The target is fatty acid-binding protein 5.

Target sequence: MATVQQLEGRWRLVDSKGFDEYMKELGVGIALRKMGAMAKPDCIITCDGKNLTIKTESTLKTTQFSCTLGEKFEETTADGRKTQTVCNFTDGALVQHQEWDGKESTITRKLKDGKLVVECVMNNVTCTRIYEKVE

Starting binder sequence: ETLEELKRRIIKLMMERYGVSREDVERVIREVEEELSSYDDIYRELEEFYYEFKYDNYLLKIIYQ

Structure prediction before any mutation:
């Protein structure tokens, strides 16, 4: 149904629920969480064959990672964790699974009604961020 | 150094290096002040915030997922 190519492009944040709670679950301090909650980043997704790149741009910082779908790699996350990460495209969703220090978090990206819906989950804490396409 | 002096340094740093509006930085500071109840706790939190950004050693990156 949906393909990874349909996720490609530049996407701009338009809605966010649960992000402060997710950051708190990750251990991010108060001032950093409050500053982060105000940012409205763009997310740029490209996938050439199985070579995925996700770039996030904001006034505070620009981060990116590149990987081969299905292959584990070491990711240094924006918040400074070094994780073992694998990204797969499954059932129309791009699923990024991170493991570190006996902990785990999953970030899922999919299309819904022409919008990019990003769900971040750690333990029983779920964050949903919605992006719209920027042409 | 007083809390007001620290706030001014934070505002200057965030505006000049990171392009954040004065209004947005002031809002963050107010939210820290509202969440914490003591002068010493507020000062410590804002001081840690300042030095993390001054030396590019900050953990704001989860927002960029």
């Amino acid at each position: 149904m949906a393909t990874v190519q349909q996720l490609e492009g530049r996407w701009r944040l338009v809605d966010s629920k649960g992000f402060d709670e997710y950051m708190k679950e990750l251990g991010v301090g108060i001032a950093l969480r409050k500053m982060g909650a105000m940012a409205k980043p763009d997310c740029i997704i490209t996938c050439d064959g199985k070579n995925l790149t996700i770039k996030t741009e904001s006034t505070l910082k620009t981060t990116q990672f590149s990987c081969t779908l299905g292959e584990k790699f070491e990711e240094t996350t924006a918040d400074g964790r070094k994780t073992q990460t694998v990204c797969n495209f499954t059932d129309g969703a791009l699923v990024q699974h991170q493991e570190w220090d006996g902990k785990e978090s999953t970030i899922t990206r999919k299309l819904k009604d022409g919008k990019l819906v990003v769900e971040c989950v750690m333990n029983n804490v779920t964050c949903t961020r919605i992006y719209e396409k920027v042409e | 150094e007083t809390l007001e002096e620290l706030k001014r340094r934070i505002i200057k740093l965030m505006m000049e290096r990171y392009g954040v509006s004065r209004e947005d930085v002031e809002r963050v500071i107010r939210e820290v002040e509202e969440e914490l109840s003591s002068y010493d706790d507020i000062y410590r939190e804002l001081e840690e915030f300042y030095y993390e950004f001054k030396y590019d050693n900050y953990l704001l990156k989860i927002i960029y997922q």

All structures and binding outcomes here are computed predictions, not measurements.

In the starting binder, the first baseline, Asp24 rests against target Met38, while Ile63 has no steady contact. What's the likely effect of D24I with I63M?

Result: Likely no real change in binding, so neither edit is kept. Ile24 only grazes target Met35 and Met38, and Met63 brushes target Gly36.

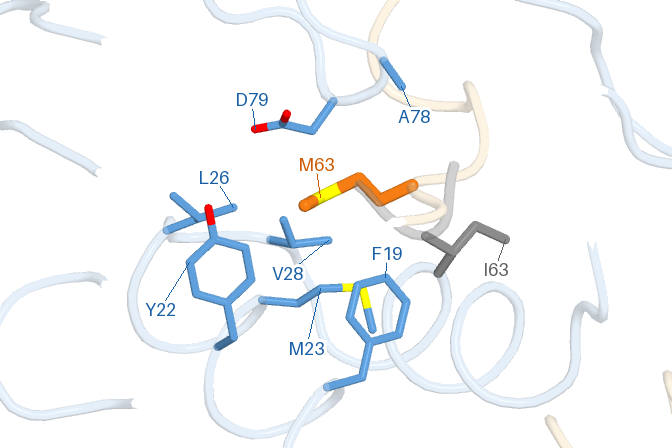
I63M, with the old side chain gray, the new one orange, and target residues including Phe19, Met23 and Leu26 blue. Dashes in these pictures mark polar contacts in a single prediction; a bond that most other predictions lack is treated as absent in the text.

Gln65, the binder's last residue, has no regular partner on the target. Does Q65D undermine what the baseline already does well?

Result: No, it is predicted to keep pace. The binder settles differently, but Asp65 finds no partner either, and Gln65 stays.

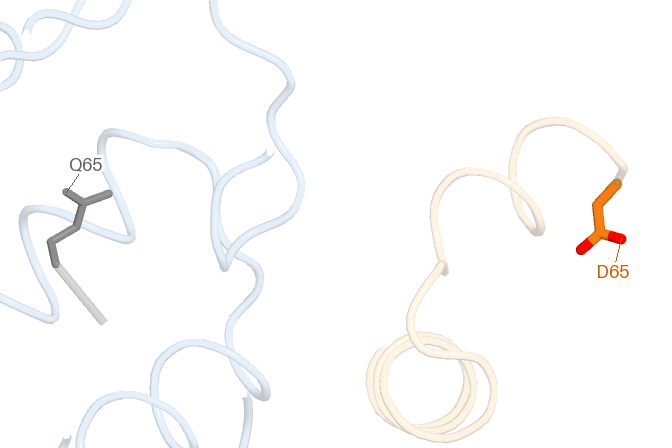
Q65D, with the old binder laid onto the new pose and no target residue near enough to draw.

Binder Tyr64, in helix 4, just reaches target Thr63. Is Y64L likely to make the binder stickier?

Result: No, likely unchanged, and the baseline stands. Leu64 skims target Pro41, Thr56, Ser58, Lys61 and Thr63, apparently too lightly to matter.

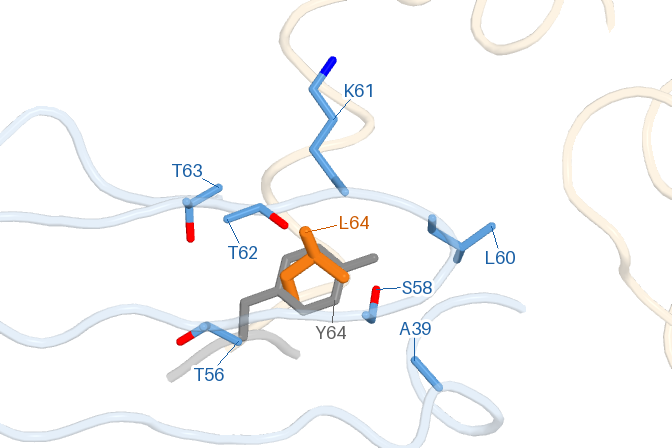
Y64L among target residues including Thr56, Ser58, Lys61 and Thr63.

Leu59, also in the binder's helix 4, makes no lasting contact with the target. What's the likely effect of L59Y?

Result: Likely no real change. The tyrosine ring also goes unused at the interface, and Leu59 is retained.

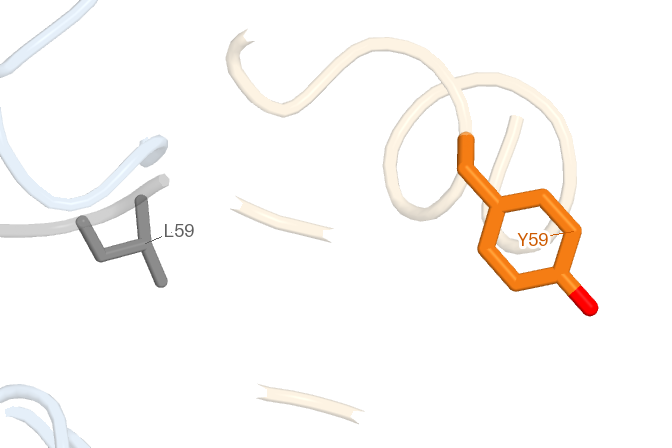
L59Y, with the old binder overlaid on the new pose and no target residue within drawing range.

Glu45, in the binder's helix 3, lies against target Ile30 and hydrogen-bonds to the backbone of Ile30 and Ala31. Binder Ile62 has no steady contact. Does E45D with I62L undermine the baseline?

Result: No, it builds on it with a large predicted gain and becomes the baseline. Asp45 keeps the same contacts, while Leu62 meets target Ala78 and Asp79. Binder Met14 and Phe53 now reach target Met35, and binder Glu48 reaches target Leu32. The shorter acid may draw the binder closer as leucine adds buried surface, but neither edit can be credited alone.

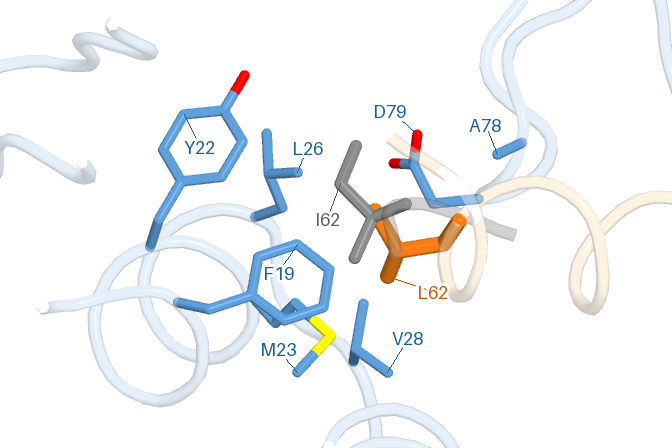
I62L beside target residues including Leu26, Ala78 and Asp79.

Binder Tyr58, in helix 4, leans on target Thr76. Is Y58F, which removes its hydroxyl, likely to make the binder stickier?

Result: No, likely unchanged, so the edit is set aside. Phe58 lies against target Leu32 and makes a backbone hydrogen bond with target Lys61, perhaps an even trade for the old contact.

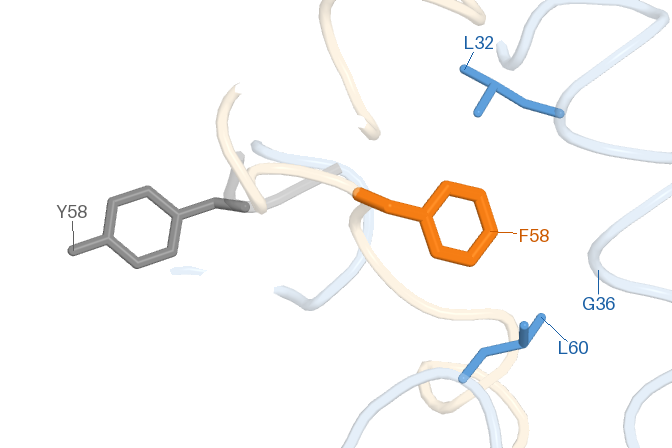
Y58F near target Leu32, Gly36 and Leu60, with the old binder laid onto the new pose.

Binder Asp45 hydrogen-bonds to the target backbone at Ile30 and Ala31, and binder Lys61 touches target Thr63 and Ala78. What's the likely effect of D45E with K61R?

Result: Likely a loss in binding, and both edits are dropped. Glu45 keeps the hydrogen bonds, but binder Glu48 leaves target Leu32, and Arg61 sits near the target's own Lys61. Repulsion between these positive charges, the longer acid's spacing, or both could be responsible.

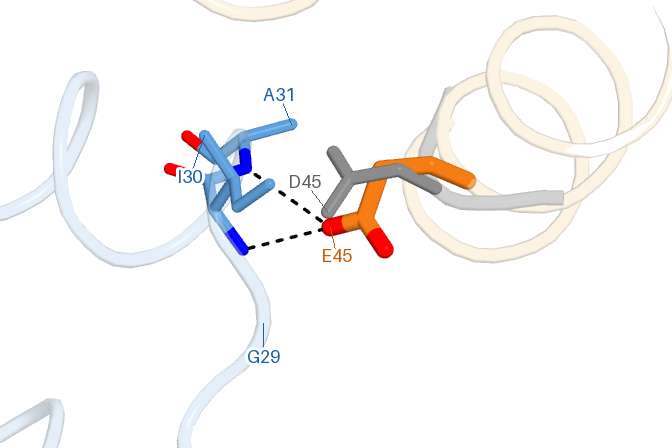
D45E beside target Gly29, Ile30 and Ala31.

Binder Phe53, in helix 3, nestles against target Leu32, Met35 and Leu60, while binder Tyr58 meets target Thr76. Does F53Y with Y58F undermine the baseline?

Result: No, it is predicted to build on it, and both edits enter the baseline. The binder repositions, with Tyr53 still on target Leu32 and Met35 and Phe58 now against target Thr77, Arg81, Thr83 and Trp100. Binder Glu48 gains a hydrogen bond to the backbone of target Gly29, and binder Asn57 meets target Asp79. Since Y58F alone changes little, F53Y seems to matter, by itself or by helping Phe58 into this site.

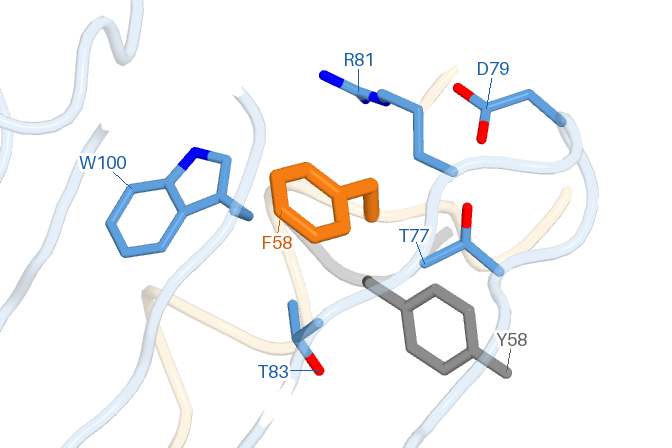
Y58F with target Thr77, Arg81, Thr83 and Trp100, the old binder overlaid on the new pose.

Tyr18, in the binder's helix 1, covers target Leu60. Is Y18G likely to make the binder stickier?

Result: No, likely far less sticky, so Tyr18 stays. Gly18 hardly reaches target Thr59 and Leu60, and the binder moves, its Val20 leaving target Met35 and its Glu31 leaving target Lys34. Glycine probably costs hydrophobic burial and may also loosen the helix.

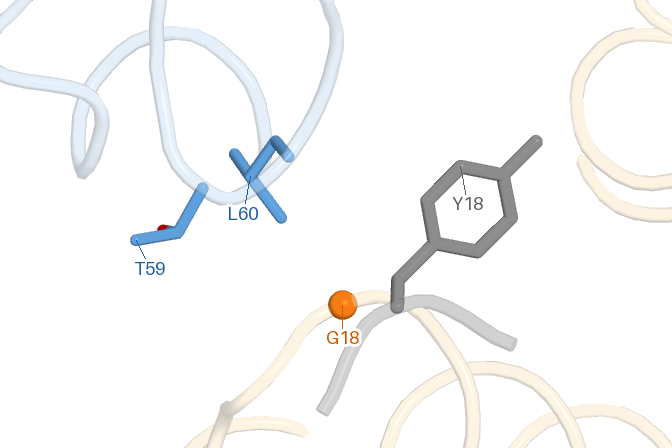
Y18G next to target Thr59 and Leu60.

Binder Phe58 sits among target Thr77, Arg81, Thr83 and Trp100. What's the likely effect of F58I?

Result: Likely a loss in binding, and the baseline holds. Ile58 merely brushes target Thr77 and Ala78, and neighbouring binder Asn57 and Leu59 slip from target Asp79 and Val28, respectively. A short, branched side chain seems a poor substitute for a flat ring here.

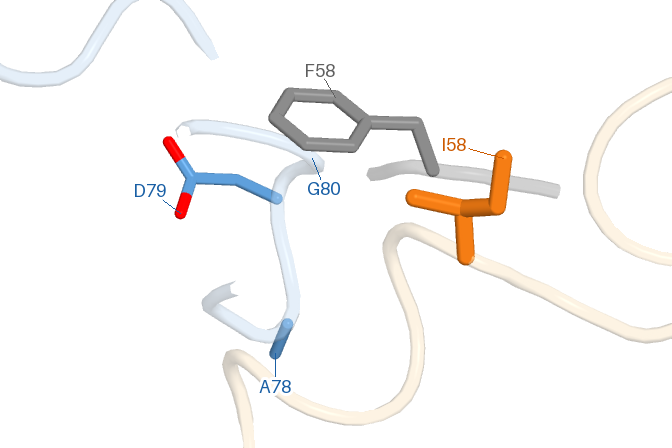
F58I near target Ala78, Asp79 and Gly80, with the old binder laid onto the new pose.

Asn57, in a binder loop, hydrogen-bonds to target Asp79, and binder Phe58 occupies the site by target Trp100. Does N57S with F58Y undermine the baseline?

Result: No, it is expected to keep pace, though it is not carried forward. Ser57 loses touch with the target, while Tyr58 keeps the ring's contacts and hydrogen-bonds to target Trp100. That bond and a new salt bridge from binder Lys61 to target Glu75 may offset the loss.

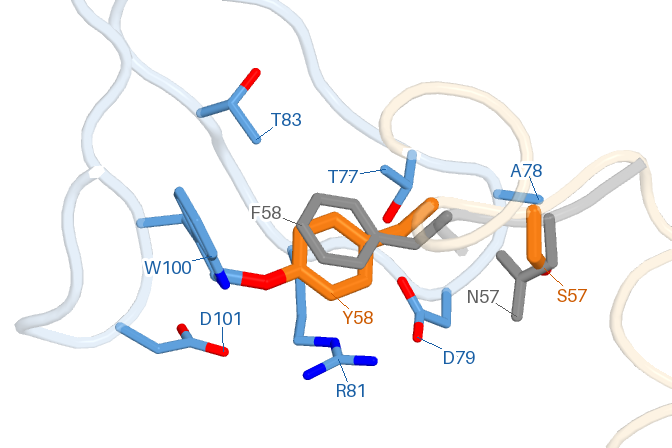
N57S and F58Y with target residues including Asp79, Arg81 and Trp100.

Binder Val25, in helix 2, grazes target Met35, and binder Glu52, in helix 3, rests on target Leu32. Is V25I with E52L likely to make the binder stickier?

Result: No, likely unchanged, and neither edit is kept. Ile25 remains peripheral, while Leu52 touches target Leu32 and Asp79. The binder's placement changes and its Glu48 loses the bond to target Gly29, possibly cancelling any benefit.

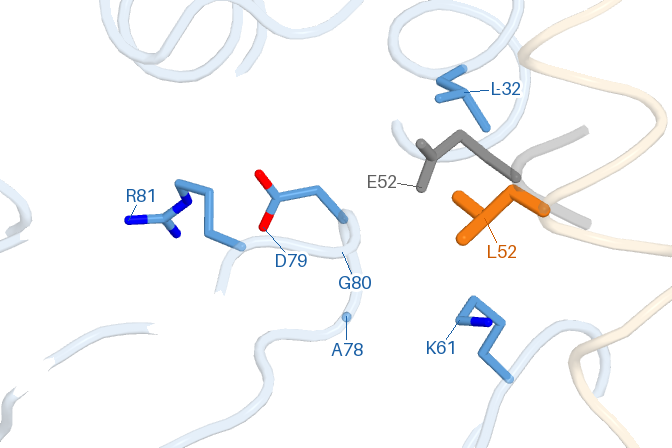
E52L among target residues including Leu32, Asp79 and Arg81.

Asp56, in a binder loop, forms a salt bridge with target Lys61, while binder Phe58 lies against target Thr77, Arg81, Thr83 and Trp100. What's the likely effect of D56E with F58Y?

Result: Likely a loss in binding, leaving the baseline in place. Glu56 trades the salt bridge for packing and a backbone hydrogen bond with the same lysine, and Tyr58 only skims target Ala78 and Asp79. Tyrosine fits the ring's site alongside N57S, so the longer acid may be what displaces it, though D56E is not tested alone.

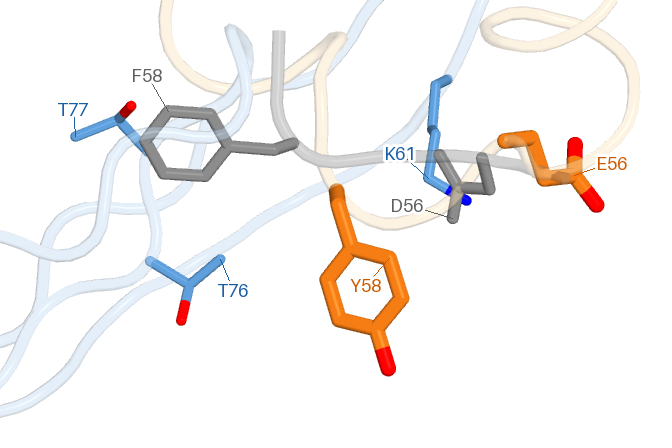
D56E and F58Y with target Lys61, Thr76 and Thr77, the old binder overlaid on the new pose.

Arg27, in the binder's helix 2, makes glancing contact with target Met38. Does R27K undermine the baseline?

Result: No, it builds on it in the prediction and becomes the baseline. Lys27 has no steady contact, so its own interactions do not explain the gain. Elsewhere, binder Val28 meets target Met38, binder Lys61 meets target Glu75, and binder Phe58 makes a backbone hydrogen bond with target Asp79, while binder Tyr64 loses its backbone bond with target Thr56.

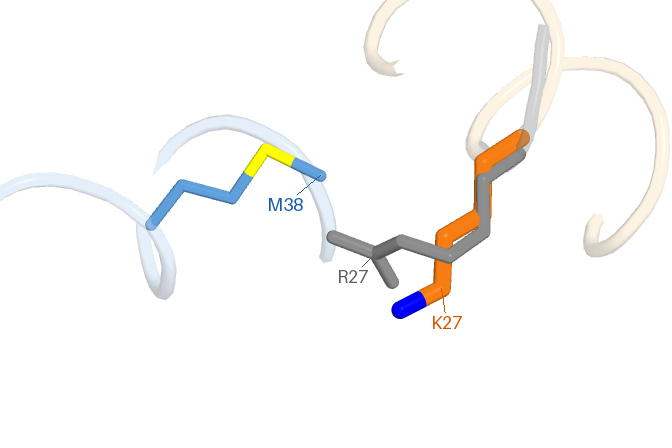
R27K beside target Met38.

Binder Asp45 hydrogen-bonds to the backbone of target Ile30 and Ala31. Binder Glu48 does likewise with target Gly29 and lies along target Leu32. Is D45S with E48D likely to make the binder stickier?

Result: No, likely far less sticky, and both edits are dropped. Ser45 scarcely reaches target Ile30 and Ala31, Asp48 loses contact, and the binder shifts. Both side chains appear too short to hold this stretch of backbone.

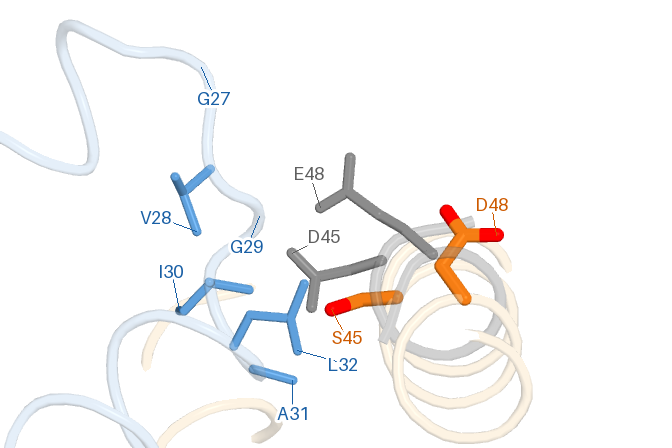
D45S and E48D along the target stretch from Gly27 to Leu32.

In the baseline, binder Glu48 still reaches target Gly29 and Leu32. What's the likely effect of E48D alone?

Result: Likely a loss in binding, so Glu48 stays. Asp48 has the same charge but no steady contact, which suggests that reach matters. A new salt bridge from binder Glu52 to target Arg81 does not make up for it. The loss is smaller than in the previous design, implying that D45S does harm of its own there.

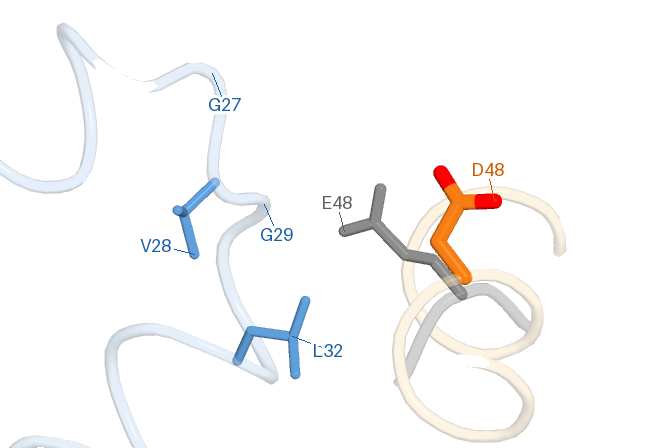
E48D near target Gly27, Val28, Gly29 and Leu32.

Binder Leu46, in helix 3, brushes target Ala31, and binder Leu59 now sits against target Val28 and Leu32. Does L46V with L59R undermine the baseline?

Result: Yes, it is predicted to undermine it, and neither edit is kept. Val46 loses contact, and Arg59 swaps the hydrophobic partners for a hydrogen bond to the backbone of target Asp79. A charged group probably suits that oily patch poorly, although L46V may contribute.

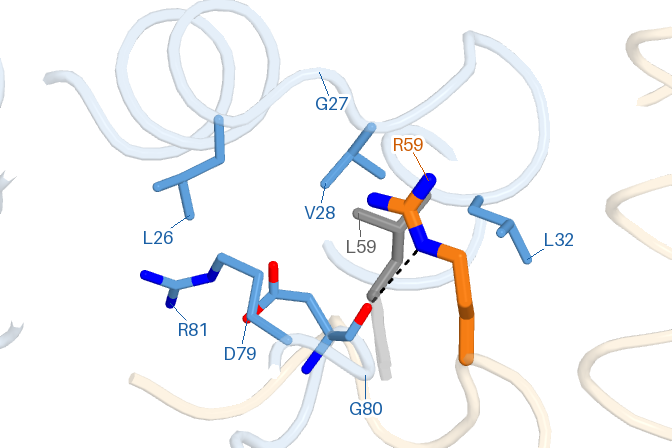
L59R with target residues including Val28, Leu32 and Asp79.

Binder Glu48 engages target Gly29 and Leu32. Binder Tyr64 rests on target Leu60 and Lys61 and makes a backbone hydrogen bond with target Thr63. Is E48Y with Y64H likely to make the binder stickier?

Result: No, likely far less sticky, so the baseline stands. The binder sits differently, with Tyr48 still on target Leu32 but without the Gly29 bond, and His64 only grazing target Thr56. Either the lost polar anchor or the lost aromatic packing could contribute.

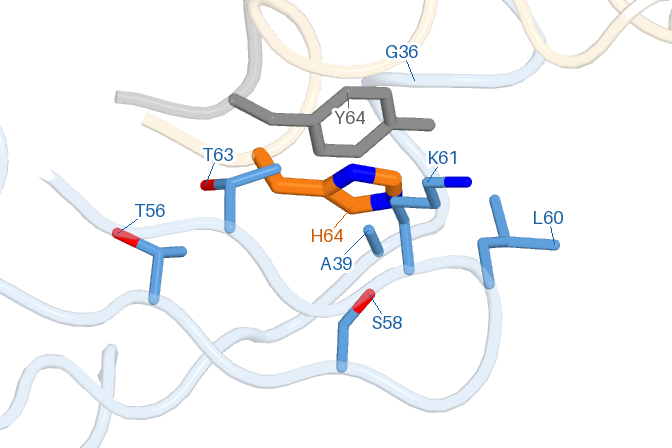
Y64H among target residues including Thr56, Leu60, Lys61 and Thr63.

The best design overall carries R27K, E45D, F53Y, Y58F and I62L, and is predicted to bind far better than the starting binder.

Final sequence: ETLEELKRRIIKLMMERYGVSREDVEKVIREVEEELSSYDDIYRDLEEFYYEYKYDNFLLKLIYQ

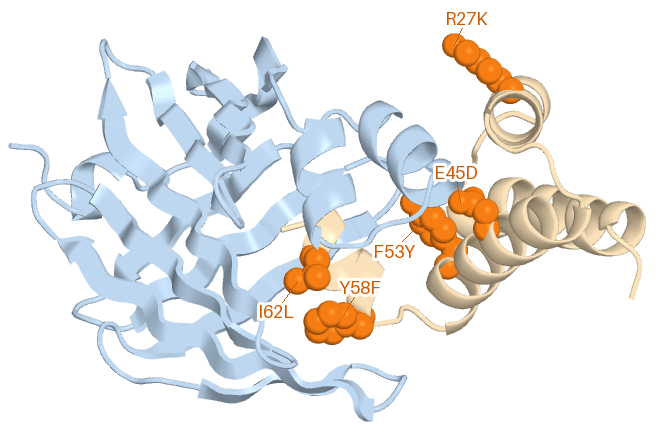
The whole final complex, with the target pale blue, the binder pale orange, and side chains that differ from the start as orange spheres.

What does this target want from a binder? The predictions favor hydrophobic cover over the target helix bearing Ile30, Ala31, Leu32 and Met35, supplied by binder residues such as Val28, Val32, Phe49 and Tyr53. Beside it, they favor acids of particular lengths bonded to the target backbone from Gly29 to Ala31: aspartate at binder position 45 and glutamate at 48.

They also favor aromatic rings, with binder Tyr18 on target Leu60 and binder Phe58 by target Trp100, where tyrosine can fit too. Binder Leu59 and Leu62 on nonpolar surface, Tyr64 on target Leu60, and Asp56 paired with target Lys61 complete the picture, although their support comes from paired edits. Lysine is preferred to arginine at binder position 27, for no clear structural reason.

On the binder, the predictions argue against shortening Asp45 or Glu48, removing the rings at 18 or 58, and, less certainly, placing a charge at 59. Swaps that leave a side chain at the fringe of the interface mostly make little predicted difference.